Researcher: A tyrosine on one of the target's helices stands out at this site. The target is a Bacilli protein containing a PadR transcription regulator N-terminal domain, and the binder is a nanobody.

Target sequence: MGKTNQFKKGVLELCVLYLLQNRDRYGYELTQKVDKYISLTEGALYPILRRLVKEGYCETYLKESSNGPARKYYKITSEGREYLTDLESEWTIFVKNVSLIKMEEDNEED

Starting nanobody: EVQLVESGGGVVQPGGSLRLSCVASRIDISDDMMAWYRQTPGNQRDWLATISDEDITFYADSVKGRFTVSRDNAKNTVYLQMNSLRPEDTALYYCRDDDLGYWGQGTLVTVSS

This is the structural model for those sequences.
């Protein structure tokens, strides 16, 4: 996983914002949901979450549970929703361009 | 690798007090939700207390008024002050970083005469 960490870092903001667009979530919940599909190293989302809050794309609040620990929840802001739209567009273009590079190699073999 | 190490457990008489410590290494817990849990044999771990990164505290009803959670960020340490201990407080006590999901190894508290 060491050699894929830089690749994953670029998409982790997108993944987090996707998970927050329709509901607020706490940090460990976000980690578990991303890790289900993309293997994460220890604490990999923490720097992402801190940056999203610092930049104003998310905000936090504490929520008590009636039968469990209080948790720090993340909530996407209106600025965060705009950023999500930009990130998704950039990701779509990136994936398309990688596919075009692959087609360049396939065409040369033909 | 990340470690949370609890200490301060022991044997104490009913009505007595103990102070547990949880020292973290290889992470900085200053910005994390930190919590204490306990477990008796054959049961799931029960949540006891939580302290936020801004020192806001929350307690389970079973320990409210008797237990106090605190932190010392300079020592990367969380504490649980346990007063007015009862035999039903006998358990293995765990600290957890609730933001990252790391558990400590546990420290045993026994309350008996």
């Amino acid at each position: 996983m060491g050699k894929t960490n830089q690749f994953k870092k670029g998409v982790l903001e997108l993944c987090v914002l996707y998970l927050l667009q329709n509901r607020d979530r706490y940090g460990y919940e976000l980690t578990q949901k991303v890790d289900k599909y993309i293997s994460l190293t220890e604490g990999a989302l923490y720097p992402i979450l801190r940056r999203l809050v610092k930049e104003g794309y998310c905000e936090t609040y504490l929520k008590e549970s009636s039968n469990g620990p209080a948790r720090k929840y993340y909530k996407i802001t209106s600025e965060g929703r705009e950023y999500l739209t930009d990130l998704e567009s950039e990701w779509t273009i990136f994936v398309k361009n990688v596919s075009l590079i692959k087609m360049e190699e396939d065409n040369e073999e033909d | 690798e990340v470690q949370l190490v609890e200490s301060g457990g022991g044997v104490v008489q009913p009505g007595g007090s103990l102070r547990l410590s949880c020292v973290a290494s290889r992470i900085d817990i200053s910005d994390d939700m930190m919590a204490w849990y306990r477990q008796t044999p054959g049961n799931q771990r029960d949540w006891l207390a939580t302290i936020s990164d801004e020192d806001i505290t929350f307690y389970a009803d079973s320990v409210k008024g008797r237990f106090t959670v605190s932190r010392d960020n300079a020592k990367n340490t969380v504490y649980l002050q346990m007063n007015s201990l009862r035999p039903e407080d006998t358990a293995l006590y765990y600290c957890r970083d609730d933001d990252l999901g790391y558990w400590g190894q546990g420290t045993l508290v026994t309350v008996s005469s």

Where does that tyrosine fit in?

Modeller: It is the target's Tyr46, and the binder's Asp32 and Leu100 lie against it. Nearby, the target's Lys72 forms salt bridges with binder Asp53 and Asp99, while CDR2 covers target Leu62. Numbering runs sequentially along each chain, without an antibody scheme. All structures and binding outcomes here are computed, and none is measured.

Researcher: What does the replacement D31R do in CDR1?

Modeller: Predicted binding is essentially unchanged. Asp31 hydrogen-bonds through its backbone to the target's Tyr46 and Lys72, whereas arginine only grazes them and Arg50. The lost bonds carry no evident cost, and the starting design stays.

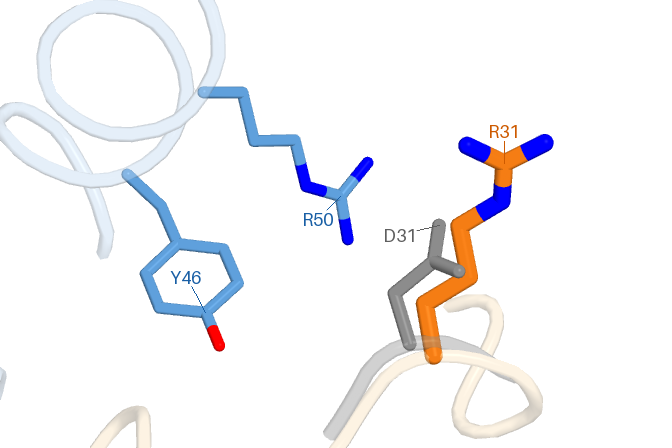
D31R beside target Tyr46 and Arg50, with the old side chain gray, the new one orange and target residues blue. Each close-up shows one of several predicted models, with close polar atoms joined by dashes; the discussion ignores those that don't recur across predictions.

Researcher: And G101E with Y102R, in CDR3?

Modeller: Predicted binding is improved, making this the best design so far. Gly101 hardly reaches the target's Tyr28, but glutamate rests against it and hydrogen-bonds to its backbone and to target Thr31. Arg102 gives up the tyrosine's hydrogen bond and packing with target Glu42. The glutamate's contacts suggest an explanation, but the replacements arrive together, so neither can take sole credit.

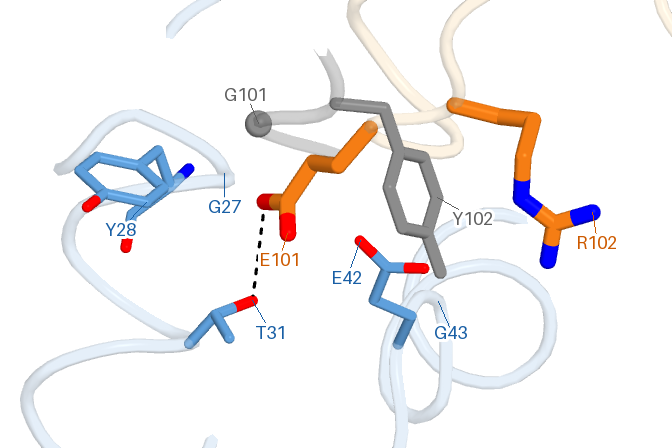
G101E and Y102R with target Gly27, Tyr28, Thr31, Glu42 and Gly43.

Researcher: Keeping both, what about D99E?

Modeller: It greatly reduces predicted binding. Like aspartate, glutamate touches the target's Tyr46 and forms a salt bridge with Lys72, but it no longer packs against that lysine. Binder Glu101 also loses its hydrogen bond to target Thr31. The charge is the same, so the extra length probably unsettles CDR3.

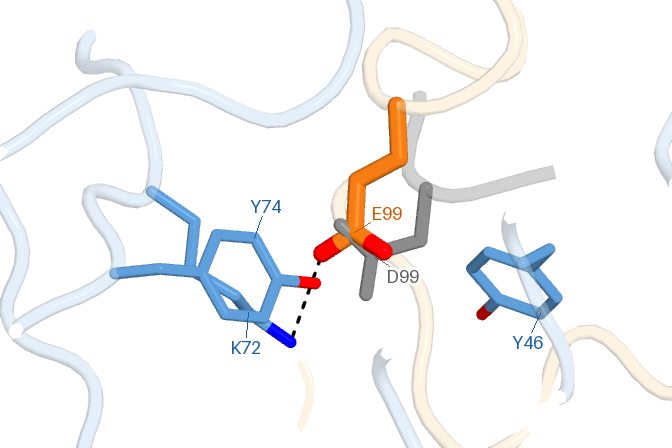
D99E with target Tyr46, Lys72 and Tyr74.

Researcher: How does a design with L100N and E101G fare?

Modeller: Predicted binding is sharply reduced. Leu100's packing against the target's Tyr46 gives way to glancing contacts, and glycine cannot make Glu101's hydrogen bonds to target Tyr28 and Thr31. Either loss could be responsible.

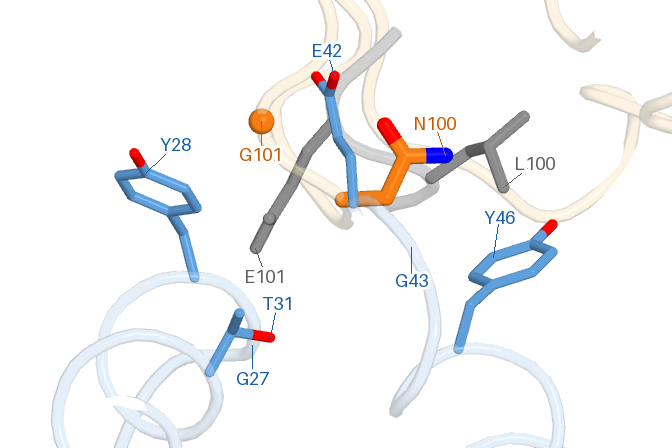
L100N and E101G with target Gly27, Tyr28, Thr31, Glu42, Gly43 and Tyr46.

Researcher: What happens with T50N in CDR2?

Modeller: Predicted binding is improved, and this becomes the best design so far. Threonine only brushes the target loop at Pro69 and Ala70. Asparagine packs against Pro69 and hydrogen-bonds to the Ala70 backbone. Its amide seems to reach a polar group that threonine misses, outweighing the binder's loss of Met33 contacts with target Ala70 and Lys72.

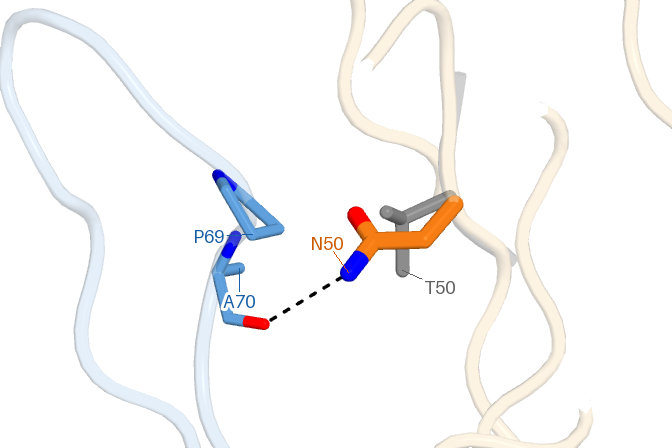
T50N with target Pro69 and Ala70.

Researcher: From there, N50Y together with L100K?

Modeller: Predicted binding is greatly reduced, and no reliable pose emerges. Tyrosine might crowd the target's Pro69 and Ala70, or lysine might be a poor substitute for leucine against target Tyr46. Without a pose or separate replacements, both remain guesses.

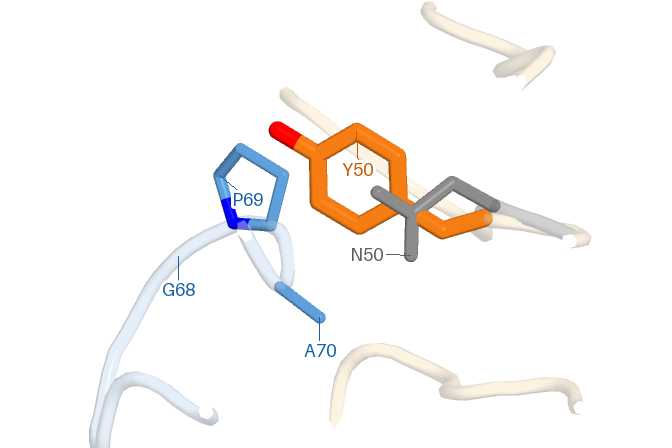
N50Y laid onto the earlier design's pose, with target Gly68, Pro69 and Ala70.

Researcher: What about E101G alone?

Modeller: The reduction in predicted binding is large. Glycine removes the packing against the target's Tyr28 and the hydrogen bond to Thr31, and binder Asp99 stops packing against target Lys72. This isolates the contribution of Glu101, whose side chain appears to anchor CDR3 to the helix.

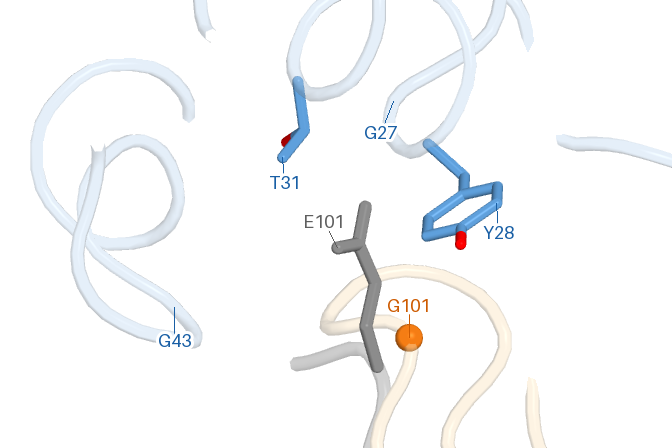
E101G with target Gly27, Tyr28, Thr31 and Gly43.

Researcher: And L100P, next door?

Modeller: Predicted binding is heavily reduced. Proline touches the target's Tyr28 instead of Tyr46, and the binder's Ile27 and Asp32 lose their hold on Tyr46 too. Proline restricts the backbone, so it may reshape CDR3 and shift how the whole binder sits.

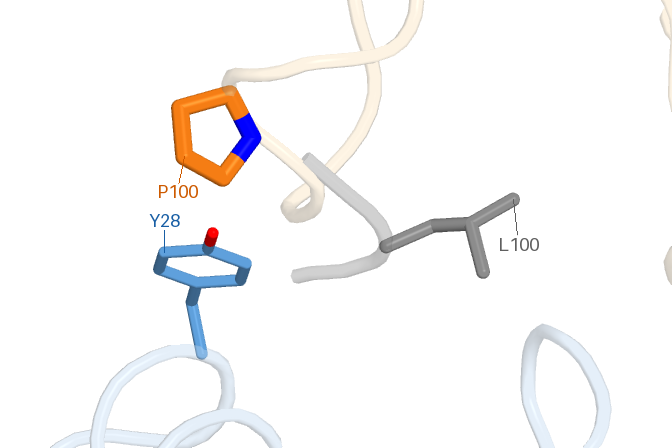
L100P with target Tyr28, the old binder laid onto the new pose.

Researcher: What does D32L do in CDR1?

Modeller: It strongly reduces predicted binding. Asp32 packs against the target's Tyr46, hydrogen-bonds to it and forms a salt bridge with target Arg50. Leucine is similar in size and keeps the packing, but can make neither polar interaction, which suggests that the carboxylate is what counts.

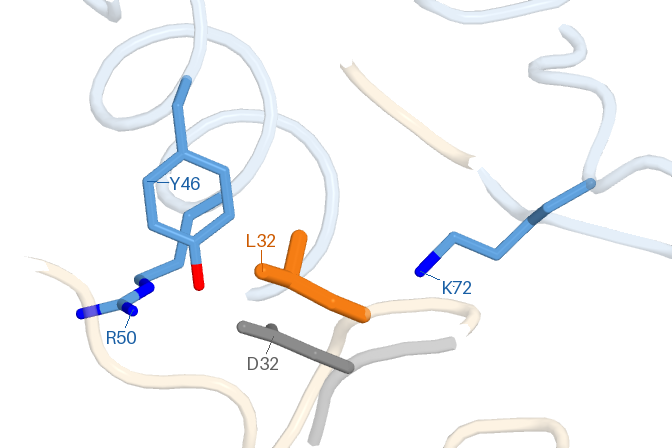
D32L with target Tyr46, Arg50 and Lys72.

Researcher: How about S30G with N50T?

Modeller: Predicted binding is reduced. Neither serine nor glycine at binder position 30 has a lasting target contact. Threonine at 50 loses the hydrogen bond to the target's Ala70 backbone and scarcely meets Pro69. That fits the earlier gain from asparagine, although glycine could contribute by loosening CDR1.

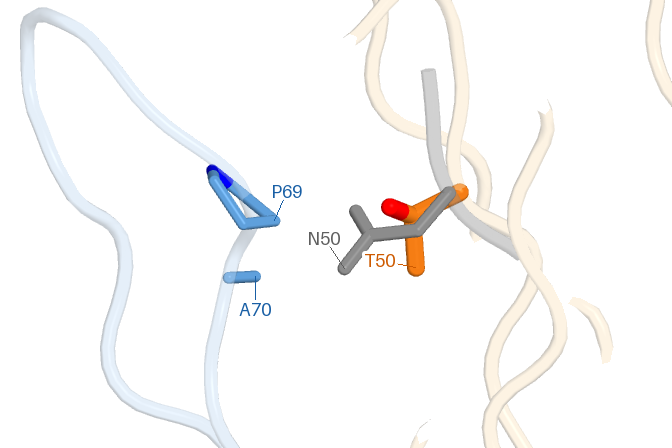
N50T with target Pro69 and Ala70.

Researcher: What follows from R102F?

Modeller: Predicted binding is greatly reduced. Both side chains only skim the target's Glu42, so their direct contacts do not explain it. Arginine may offer a longer-range attraction to that acid, or support the shape of CDR3, since binder Asp99 also loses its packing against target Lys72.

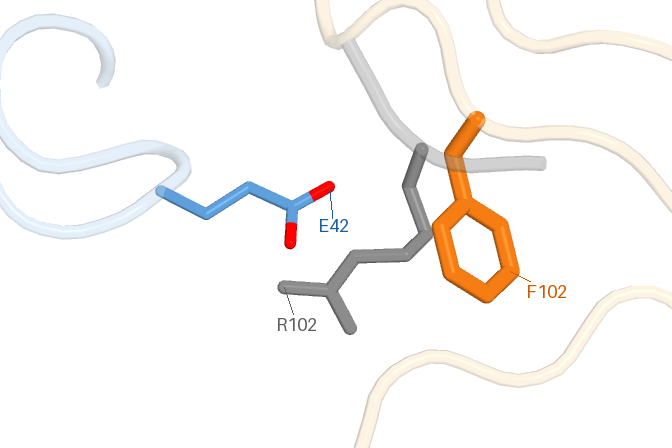
R102F with target Glu42.

Researcher: And N50A?

Modeller: The design shows greatly reduced predicted binding, with no dependable pose. Alanine lacks the amide that bonds to the target's Ala70 backbone and has less bulk to offer Pro69. Those are plausible causes, but there are no new contacts to check them against.

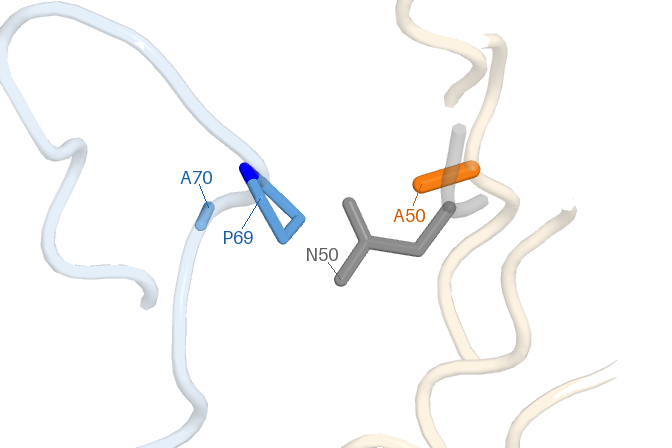
N50A with target Pro69 and Ala70.

Researcher: What does S52T do, also in CDR2?

Modeller: It reduces predicted binding. Threonine touches the target's Leu62 as serine does, but the binder's Met33 and Ile56 both lose contact with that leucine. The added methyl group may hold them away, and a new salt bridge from binder Arg102 to target Glu42 does not compensate.

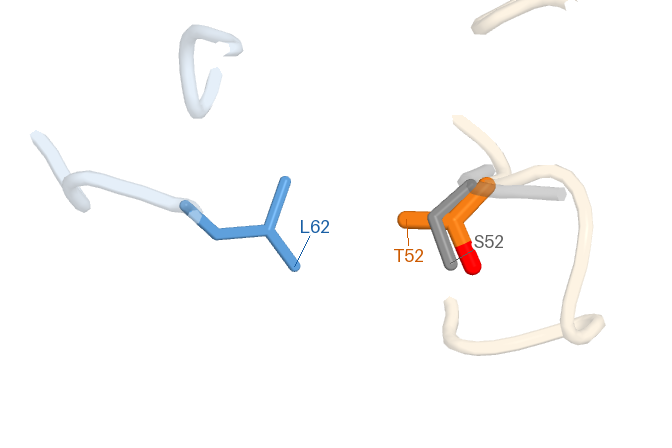
S52T with target Leu62.

Researcher: Back in CDR3, what about E101D?

Modeller: Predicted binding is reduced. Aspartate keeps the charge but loses the packing against the target's Tyr28 and the hydrogen bond to Thr31. Being one carbon shorter, it probably cannot span the gap.

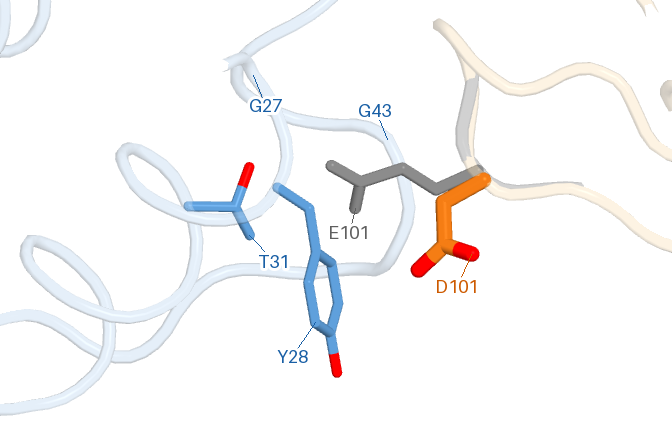
E101D with target Gly27, Tyr28, Thr31 and Gly43.

Researcher: And D99T?

Modeller: Here predicted binding is sharply reduced. Threonine stays against the target's Tyr46 and adds a backbone hydrogen bond to it, but the salt bridge and packing with Lys72 disappear. Binder Ile27, Asp31 and Asp32 lose contacts as well. Taken with D99E, this suggests that the position needs both a negative charge and a short side chain.

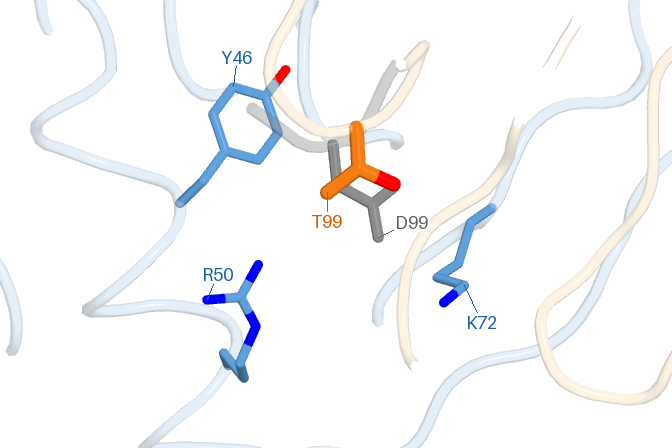
D99T with target Tyr46, Arg50 and Lys72.

Researcher: How does N50E compare?

Modeller: Predicted binding is greatly reduced. Glutamate still packs against the target's Pro69 and hydrogen-bonds to the Ala70 backbone, so its own contacts give no clear reason. Binder Ile56 does come away from target Leu62. A longer, charged side chain may be costly to bury here, and the hydrogen bond alone is evidently insufficient.

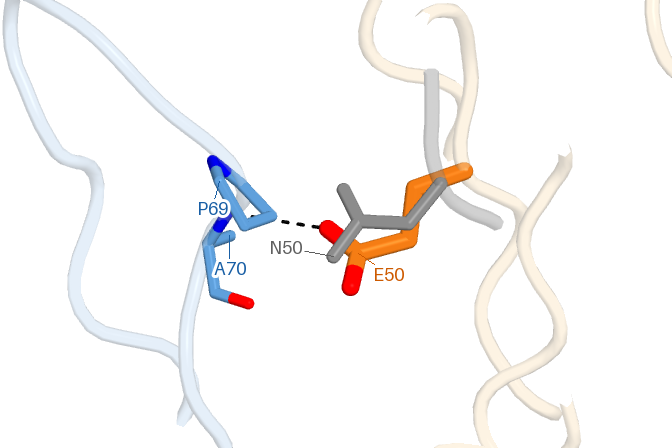
N50E with target Pro69 and Ala70.

Researcher: What about E101I?

Modeller: It leaves predicted binding reduced. Isoleucine preserves the packing against the target's Tyr28 but cannot hydrogen-bond to Thr31. Alongside the glycine and aspartate designs, this suggests that glutamate supplies both reach and a polar tip.

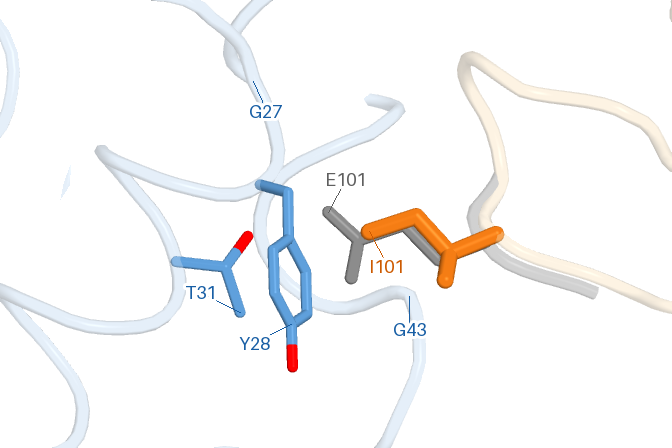
E101I with target Gly27, Tyr28, Thr31 and Gly43.

Researcher: And L100Y?

Modeller: Predicted binding is improved, giving a new best design so far. Tyrosine retains leucine's contact with the target's Tyr46 and extends onto Gly43, where the lack of a side chain can leave room for a flat ring. Binder Arg102 also packs against target Glu42 and forms a salt bridge with it. That bridge appears in some poorer designs too, so the broader packing is the likelier explanation.

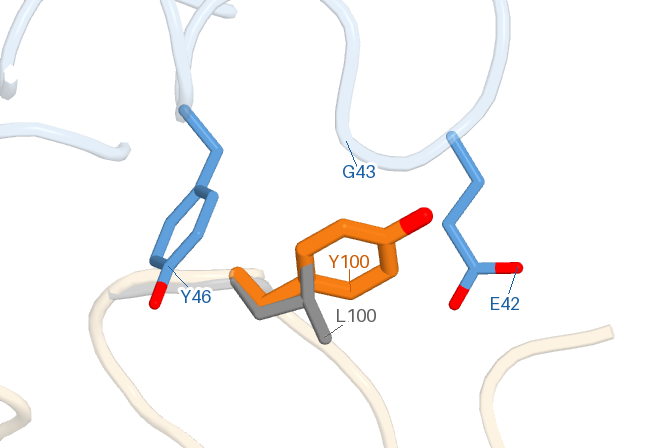
L100Y with target Glu42, Gly43 and Tyr46.

Researcher: On that design, what do S52A and R96Y do?

Modeller: Predicted binding is about the same, so neither is carried forward. Alanine touches the target's Leu62 as serine does, although binder Met33 loses that contact. Neither arginine nor tyrosine at binder position 96 engages the target steadily. The serine hydroxyl looks dispensable, unless the two replacements offset each other.

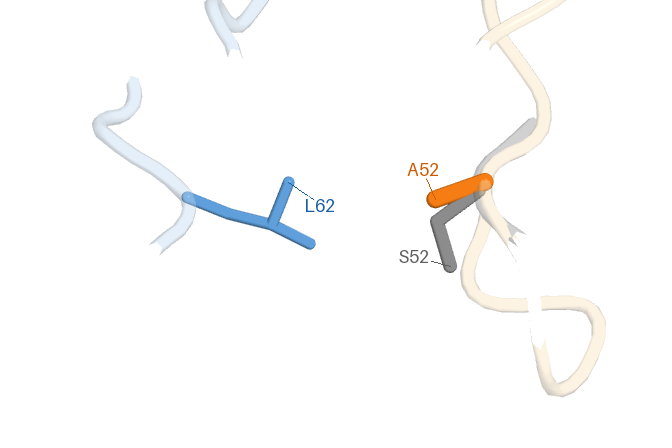
S52A with target Leu62.

Researcher: Which design is best overall?

Modeller: The one carrying T50N, L100Y, G101E and Y102R. Its predicted binding is greatly improved over the start, and its interface is modelled with confidence.

Final nanobody: EVQLVESGGGVVQPGGSLRLSCVASRIDISDDMMAWYRQTPGNQRDWLANISDEDITFYADSVKGRFTVSRDNAKNTVYLQMNSLRPEDTALYYCRDDDYERWGQGTLVTVSS

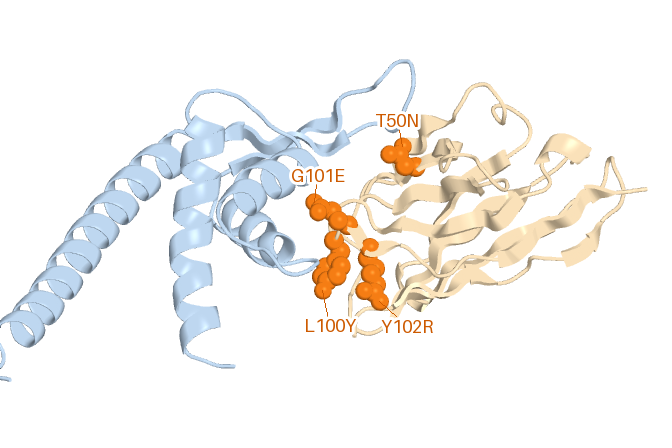
The final complex, with the target pale blue, the binder pale orange and side chains that differ from the start as orange spheres.

Researcher: What does this target want from a binder?

Modeller: The predictions favor a close fit around the target's Tyr46, flanked by well-placed acids. Binder Tyr100 covers Tyr46 and Gly43, with Ile27 also against Tyr46. Binder Asp32 bonds to target Tyr46 and Arg50, and the short Asp99 pairs with target Lys72. Position 101 favors glutamate, long enough to lie against target Tyr28 and bond to Thr31, while position 102 favors arginine over phenylalanine beside target Glu42.

On the other side, they favor a compact, neutral amide at binder position 50 for the target's Pro69 and Ala70, next to framework Trp47 on the same target loop. A small residue at 52 seems to let binder Met33, Ile56 and Phe58 gather around target Leu62.

They argue against leucine at binder position 32, a longer or uncharged residue at 99, proline at 100, a short or nonpolar residue at 101, alanine or glutamate at 50, and a branched side chain at 52. Keeping a charge or a hydrogen bond is not enough in these models, as side-chain length and fit also appear to matter.